# Shaping a nanobody interface for mouse Grtp1

The starting design is a nanobody (VHH) with no reliably predicted position on its target, mouse growth hormone-regulated TBC protein 1 (Grtp1). All structures and outcomes here come from computation, not from experiment.

Target sequence: MDPAERAQAARARVPRIDPYGFERPEDFDYAAYEEFFSTYLVILTKRAIKWSKLLKGNGGVRKSVTVKRYVRKGIPLEHRARVWMAVSGAQARMDQSPGYYHRLLEGESSSSLDEAIRTDLNRTFPDNVMFRKTADPCLQKTLYNVLLAYGLHNPDVGYCQCCAQKPGSSAGLRSSLTGMNFIAGYLILITKNEEESFWLLDALVGRILPDYYSPAMLGLKTDQEVLAELVRMKLPAVAALMDGHGVLWTLLVSRWFICLFVDILPVETVLRIWDCLFNEGSKIIFRVALTLIKQHQEFILEASSIPDICDKFKQITKGDFVTECHAFMQKIFSEPGSLSMTTITRLRKSCRAALQAQS

Starting design: QVQLQESGGGLVQAGGSLRLSCTTSGFTFSDYAFSWFRQAPGEEREFVGAISWSGSYTDYADSVKGRFTISRDNAKNTFYLQMNSLKTEDTAVYYCAALEYSGDFPKYDYWGQGTQVTVSS

A model of the two together, with the target as the first chain:
């Protein structure tokens, strides 16, 4: 079949709007996607059957070795919100806090918090049909409510709304609300429930990723240094390249951490990562990062300049390696080798101390 | 109307072979992925194997790997399950199912009526 005829046929079968409401870009390769998805549909069918049996036999979702194995293989979309709420502890927090979310929404917001949120709304997911002002219902109001409630719930995050970069404040990254709006937007798309989205956001921002979104962003900066140390331990040739050029890791990977790969990796791959993130915690971010770097080590090592290194780090987040999300997720648990929370906690302690000594 | 019709079931001795067919009508055959399932008396329905719409990918339950082969013939609007080295535990009603492309979610299950396979010792 002529490639042009194959592309035409695929465009007729593959929807222009993905299941999450995102418009596919004008240069989207419909034929390549159709080929990938034909394989992935078989995998999704098998997983749906296995999850149906698991949920019927157990009566509910709770952390276990069996649930961890199933989550690593992927959560069917119809169960994703329920499983995220259960394994993250967000369901328990919501059940213990009747009416709390709605009381936050009745509270008075400062003009600065309100302005920061409204600025971010207009640039959150312009390519998603559900977030456009013409949508009915429009998810911008839902996003506003979740972000407002969270800012009131955690004032340190609310105070961090200033997105203009001051000299010496952050490495060109906007303040906490910029990353949080993308995260909250994904949560809303999956849960279709304001209050559940709020409690999942609290699980991420308040517990899984402490101090990522506060004004100093010490947790975020710490974890970027932890990645640098893990690369020195596991991928020394890459570390030598970075040291030889004097490249700061924050230049390469800050969006990976602060946006939890939103708008960096394909939507389904991000959701598969988040499945594991809610169940197993922040070590998943390091497994993803190390897997991306290790898979493309030879390509990265070809770099001859800082701009070339930056360009290569953008390129390794694209292509079949990350689009084929099932195979990708298998590799994040095999390719990095041993990576314990004990090791991460030790590295966080030393990296945080070093960063604080510099202030 | 979407219809799937299984055929080829019957009685066979352990160690023998059997070929099931699933003939389809009422949709464009090349647009669907297909699966075989089976259900023994008193048991829940279990996955046997699947084939992608292009035929380029197949997957099988561990209990049948190496013994069963799924194939499709787009010209005949038919997909097949070749069962070799049959065991008594393969005794079940076998169902074919079609899965529609609908992005990320298999929301539509079209099922046949089933065909009985009995493997005697």

Numbering is sequential along each chain, and residues belong to the binder unless marked as the target's. Each variant is made from, and compared with, the best design so far, called the parent.

## The binding loops and the framework

Problem: What does S102→P do in CDR3, where the serine has no dependable contacts?

Solution: The variant ranks just as poorly and is dropped. Proline restricts a loop's backbone, but no settled pose emerges.

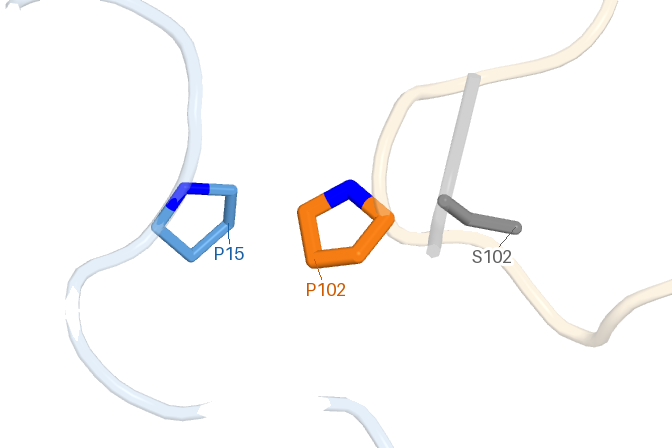
S102→P near target P15, with the old side chain gray, the new one orange and target residues blue. These views use one predicted model apiece and draw its polar contacts as dashes; the text counts only contacts that most of the models share.

Problem: D59 in CDR2 has no assignable partner either. What follows when D59→Q removes its charge?

Solution: The ranking stays equally low, so D59 remains. The nanobody's placement is still uncertain.

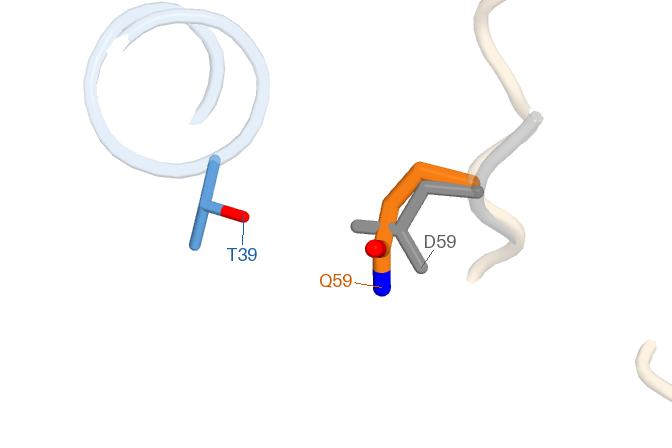
D59→Q near target T39, with the old binder laid onto the new pose.

Problem: How does A14→P fare, at a framework position with no established contacts?

Solution: It scores as poorly as the parent and is set aside. There is again no trustworthy pose to interpret.

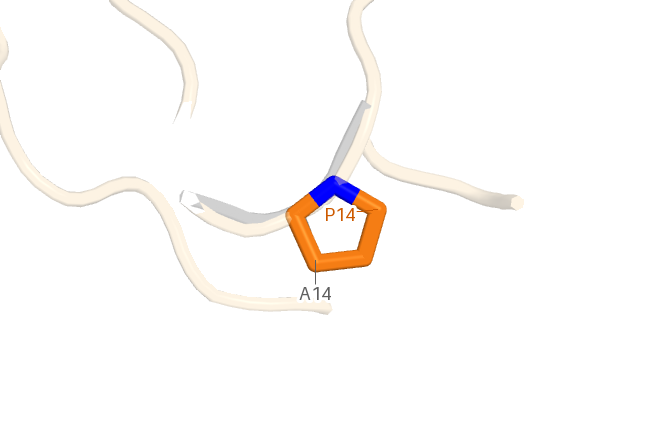
A14→P, with the old binder laid onto the new pose and no target residue near enough to draw.

Problem: What happens when D104→F makes an acidic CDR3 residue, also without a defined partner, aromatic?

Solution: The variant ranks no higher, and the starting design remains the parent. The added hydrophobic surface does not settle the pose.

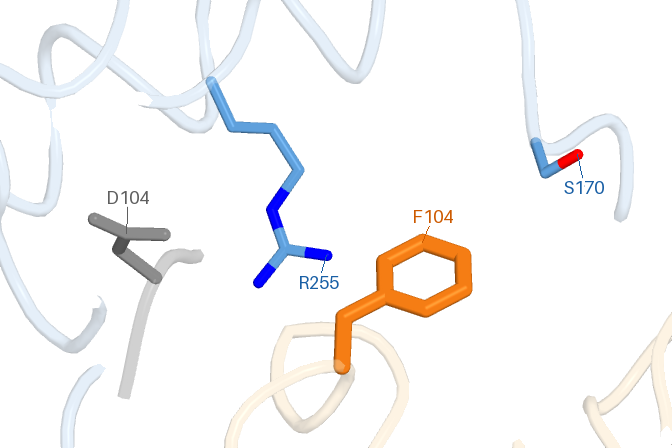
D104→F near target S170 and R255, with the old binder laid onto the new pose.

Problem: What comes of F47→W/K87→R/Y101→W, two framework mutations and one in CDR3, all at positions without reliable contacts?

Solution: The modelled interface improves greatly, and this variant becomes the parent. In the pose that now emerges, W47 lies against target helix residues T45, K46 and I49, while W101 meets target V14, P15, Y33 and F37. R87 makes no consistent contact. The broad tryptophan rings plausibly anchor the nanobody by covering nonpolar surface, though no mutation is tested alone.

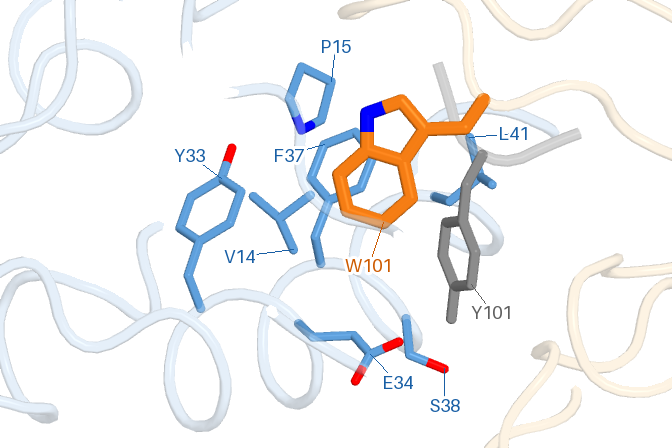
Y101→W among target V14, P15, Y33 and F37.

Problem: Neither framework G49 nor CDR3 K107 steadily touches the target. What is the effect of G49→S/K107→T?

Solution: The variant is predicted to bind far more weakly and is discarded. S49 has no regular partner, T107 only grazes target E78, and the pose shifts. D31 loses its salt bridge to target R13 and W47 leaves target T45, although new contacts form with target E35, V42 and K53. Either mutation may disturb the way the loops are supported.

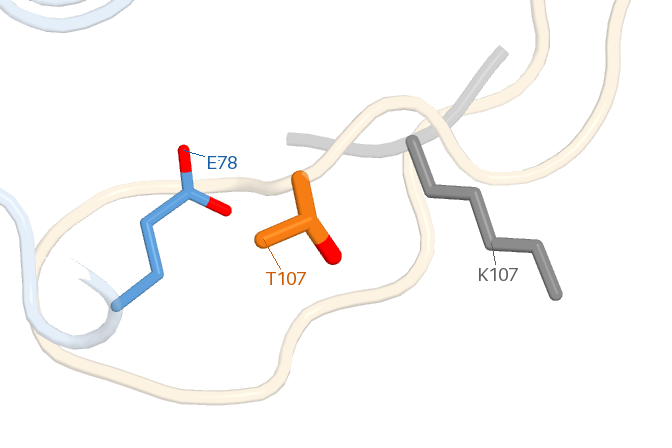
K107→T beside target E78.

Problem: W101 rests on target V14, P15, Y33 and F37, while framework W111 has no lasting contact. What does W101→Y/W111→R change?

Solution: The ranking is about level, and the parent stays. Y101 keeps target P15 and F37, while W53, D104 and F105 gain packing on target R13, L44 and A48, respectively. Tryptophan thus seems dispensable at 101, which suggests, without proving it, that W47 matters more to the earlier gain.

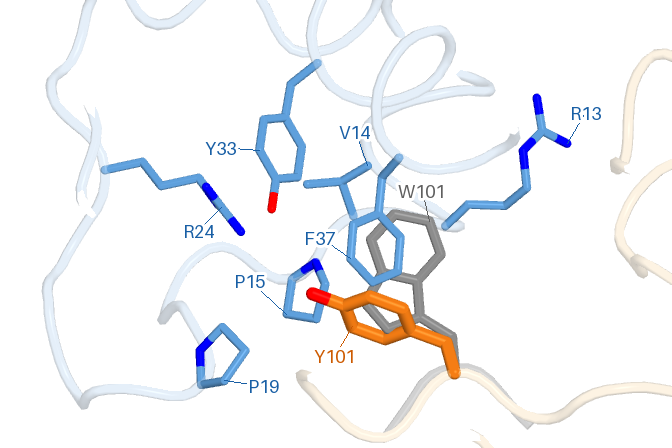
W101→Y near target V14, P15, Y33 and F37.

## Position 53 in CDR2

Problem: W53 lies against target E34, F37 and S38. How does the smaller side chain of W53→V compare?

Solution: The two designs are about equal by the score, and the parent is kept. V53 reaches only target S38, while W101 picks up target E34. The large ring at 53 apparently adds little that cannot be made up nearby.

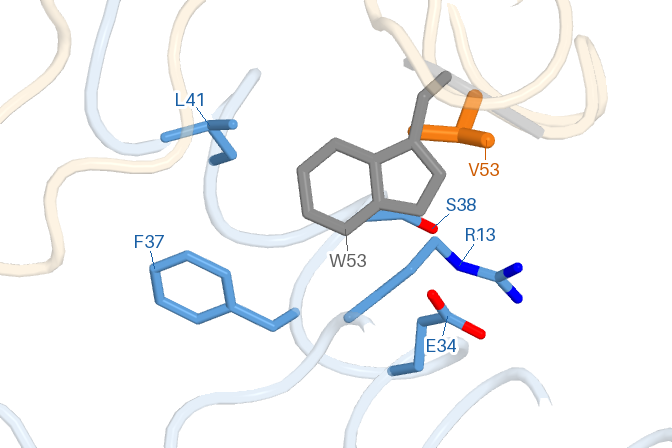
W53→V facing target E34, F37 and S38.

Problem: In CDR1, D31 forms a salt bridge with target R13 and F34 has no steady contact. With W53 still on its helix patch, what does D31→E/F34→M/W53→R do?

Solution: The ranking hardly moves, so none is carried forward. E31 keeps the salt bridge, and M34 stays out of the interface. R53 forms a salt bridge with target E34 and a backbone hydrogen bond with target S38, but sits near the positive target R13. The pose shifts, rearranging CDR3 packing along the helix, so gains and costs may cancel.

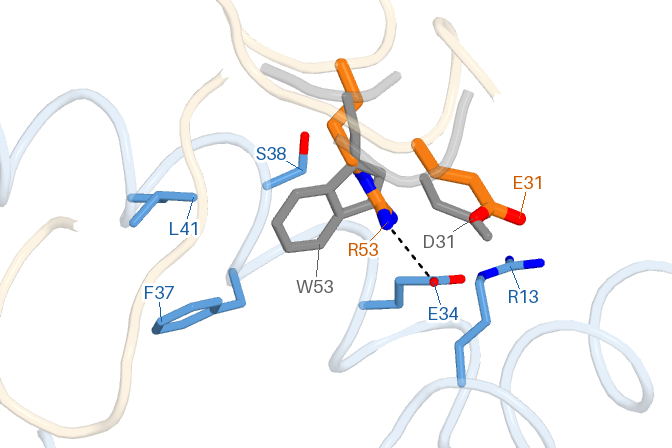
W53→R and D31→E near target R13, E34 and S38.

Problem: What about W53→R/A98→K, which replaces the same ring on target E34, F37 and S38, along with a CDR3 alanine lacking stable contacts?

Solution: This variant ranks higher and becomes the parent. R53 again pairs with target E34 and hydrogen-bonds to target S38, close to target R13. K98 makes no steady contact, and P106 loses target L41. Because R53 makes similar contacts in the previous variant without a gain, they do not explain the result alone. K98 might help indirectly, through loop shape or overall charge.

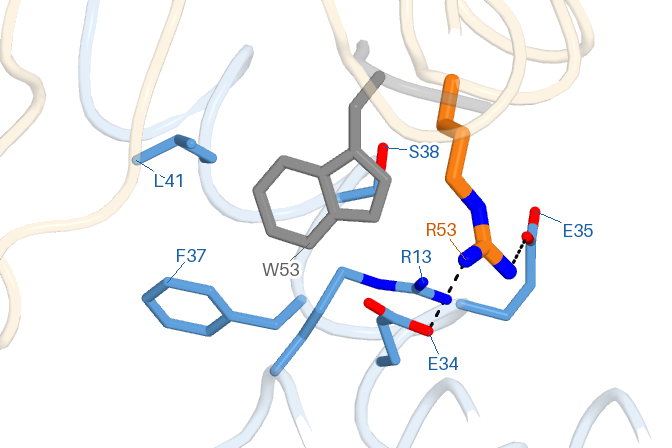
W53→R near target R13, E34, E35 and S38.

## CDR3 along the target surface

Problem: W101 now touches target F37, while binder F34 and framework F79 make no persistent contact. What results from F34→M/F79→L/W101→L?

Solution: Predicted binding is about the same, and the parent stands. L101 contacts target F37 and L41, while M34 and L79 remain off the interface. Among other changes, D104 gains a salt bridge to target K192 and D62 loses one to target K46. This nonpolar patch seems to accept leucine as well as an aromatic ring.

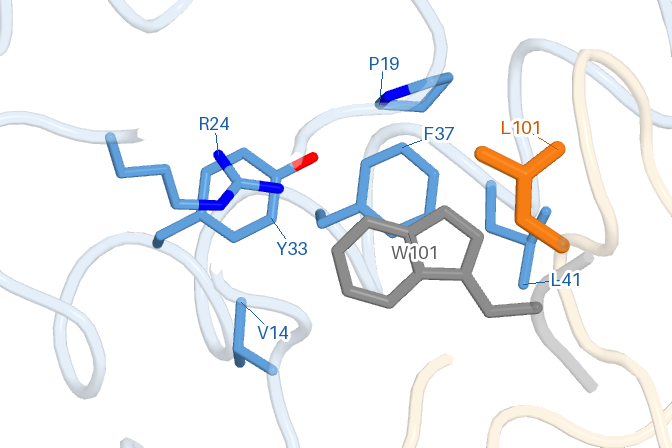
W101→L near target Y33, F37 and L41.

Problem: Y108 only brushes target T45. Where does Y108→S leave the design?

Solution: It ranks roughly where the parent does and is not adopted. S108 has no steady contact, and packing elsewhere is both gained and lost. The tyrosine's light touch probably contributes little.

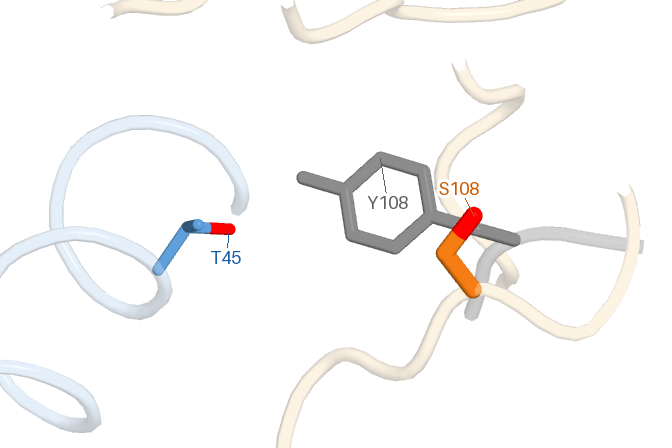
Y108→S beside target T45.

Problem: F105 sits against target loop residues L77 and E78, and W111 has no regular partner. How does F105→R/W111→R perform?

Solution: The modelled interface improves, making this the parent. R105 gives up target L77 but lies along target E78 and forms a salt bridge with it. S52, L99 and W101 gain packing on target S38, T45 and L41, respectively. The charge pairing is the likelier cause, since R111 makes no steady contact and also appears in an earlier neutral variant, but neither mutation is isolated.

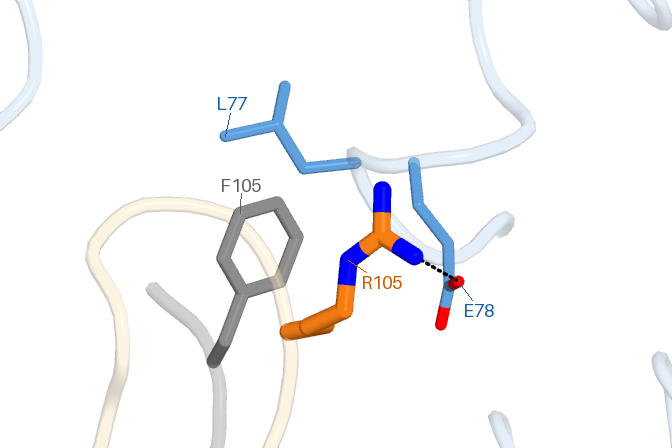
F105→R beside target L77 and E78.

Problem: L99 nestles against target L41 and T45. What is the consequence of L99→K?

Solution: The modelled interface deteriorates sharply, and L99 is retained. The nanobody can no longer be placed with confidence. Lysine probably brings an unpaired charge into a largely nonpolar contact, where shedding its surrounding water is costly.

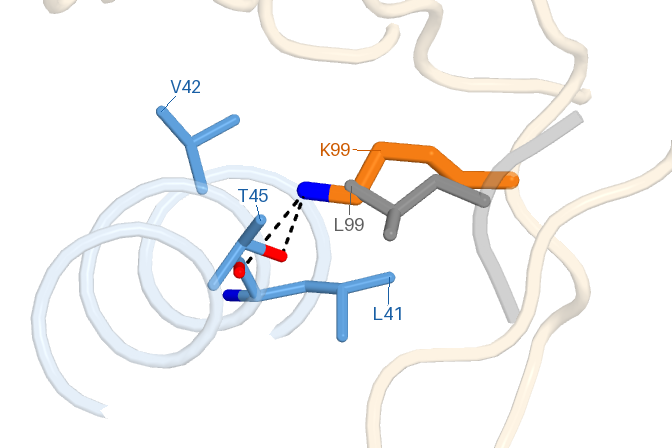
L99→K near target L41, V42 and T45.

## The whole interface

The best design is the F105→R/W111→R variant, which ranks far above the start. Its full set of mutations is F47→W/W53→R/K87→R/A98→K/Y101→W/F105→R/W111→R.

Final design: QVQLQESGGGLVQAGGSLRLSCTTSGFTFSDYAFSWFRQAPGEEREWVGAISRSGSYTDYADSVKGRFTISRDNAKNTFYLQMNSLRTEDTAVYYCAKLEWSGDRPKYDYRGQGTQVTVSS

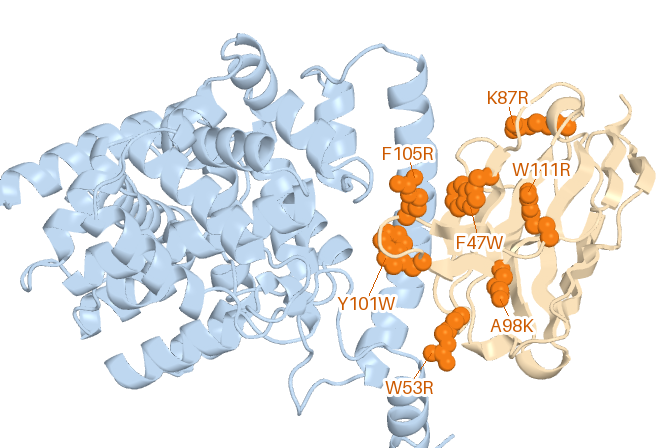
The final complex, with the target pale blue, the binder pale orange and side chains that differ from the start as orange spheres.

The predictions favor a binder that covers the target helix from F37 to I49 with nonpolar side chains. Framework W47, CDR2 A50 and Y57, and CDR3 L99, W101 and P106 supply that surface. Position 99 appears to need a hydrophobic residue, whereas 101 tolerates tryptophan, tyrosine or leucine in the combinations tried. The rings at 53 and 108 seem optional.

Around this core, the favored design matches charges. Acidic D31 meets target R13, E44 meets target K56, D59 and D62 meet target K46, and D62 also reaches target K50. Arginines at 53 and 105 pair with target E34 and E78, respectively.

The predictions argue against lysine at 99 and against combining G49→S with K107→T, a reminder that residues with no steady target contact may still help hold the pose.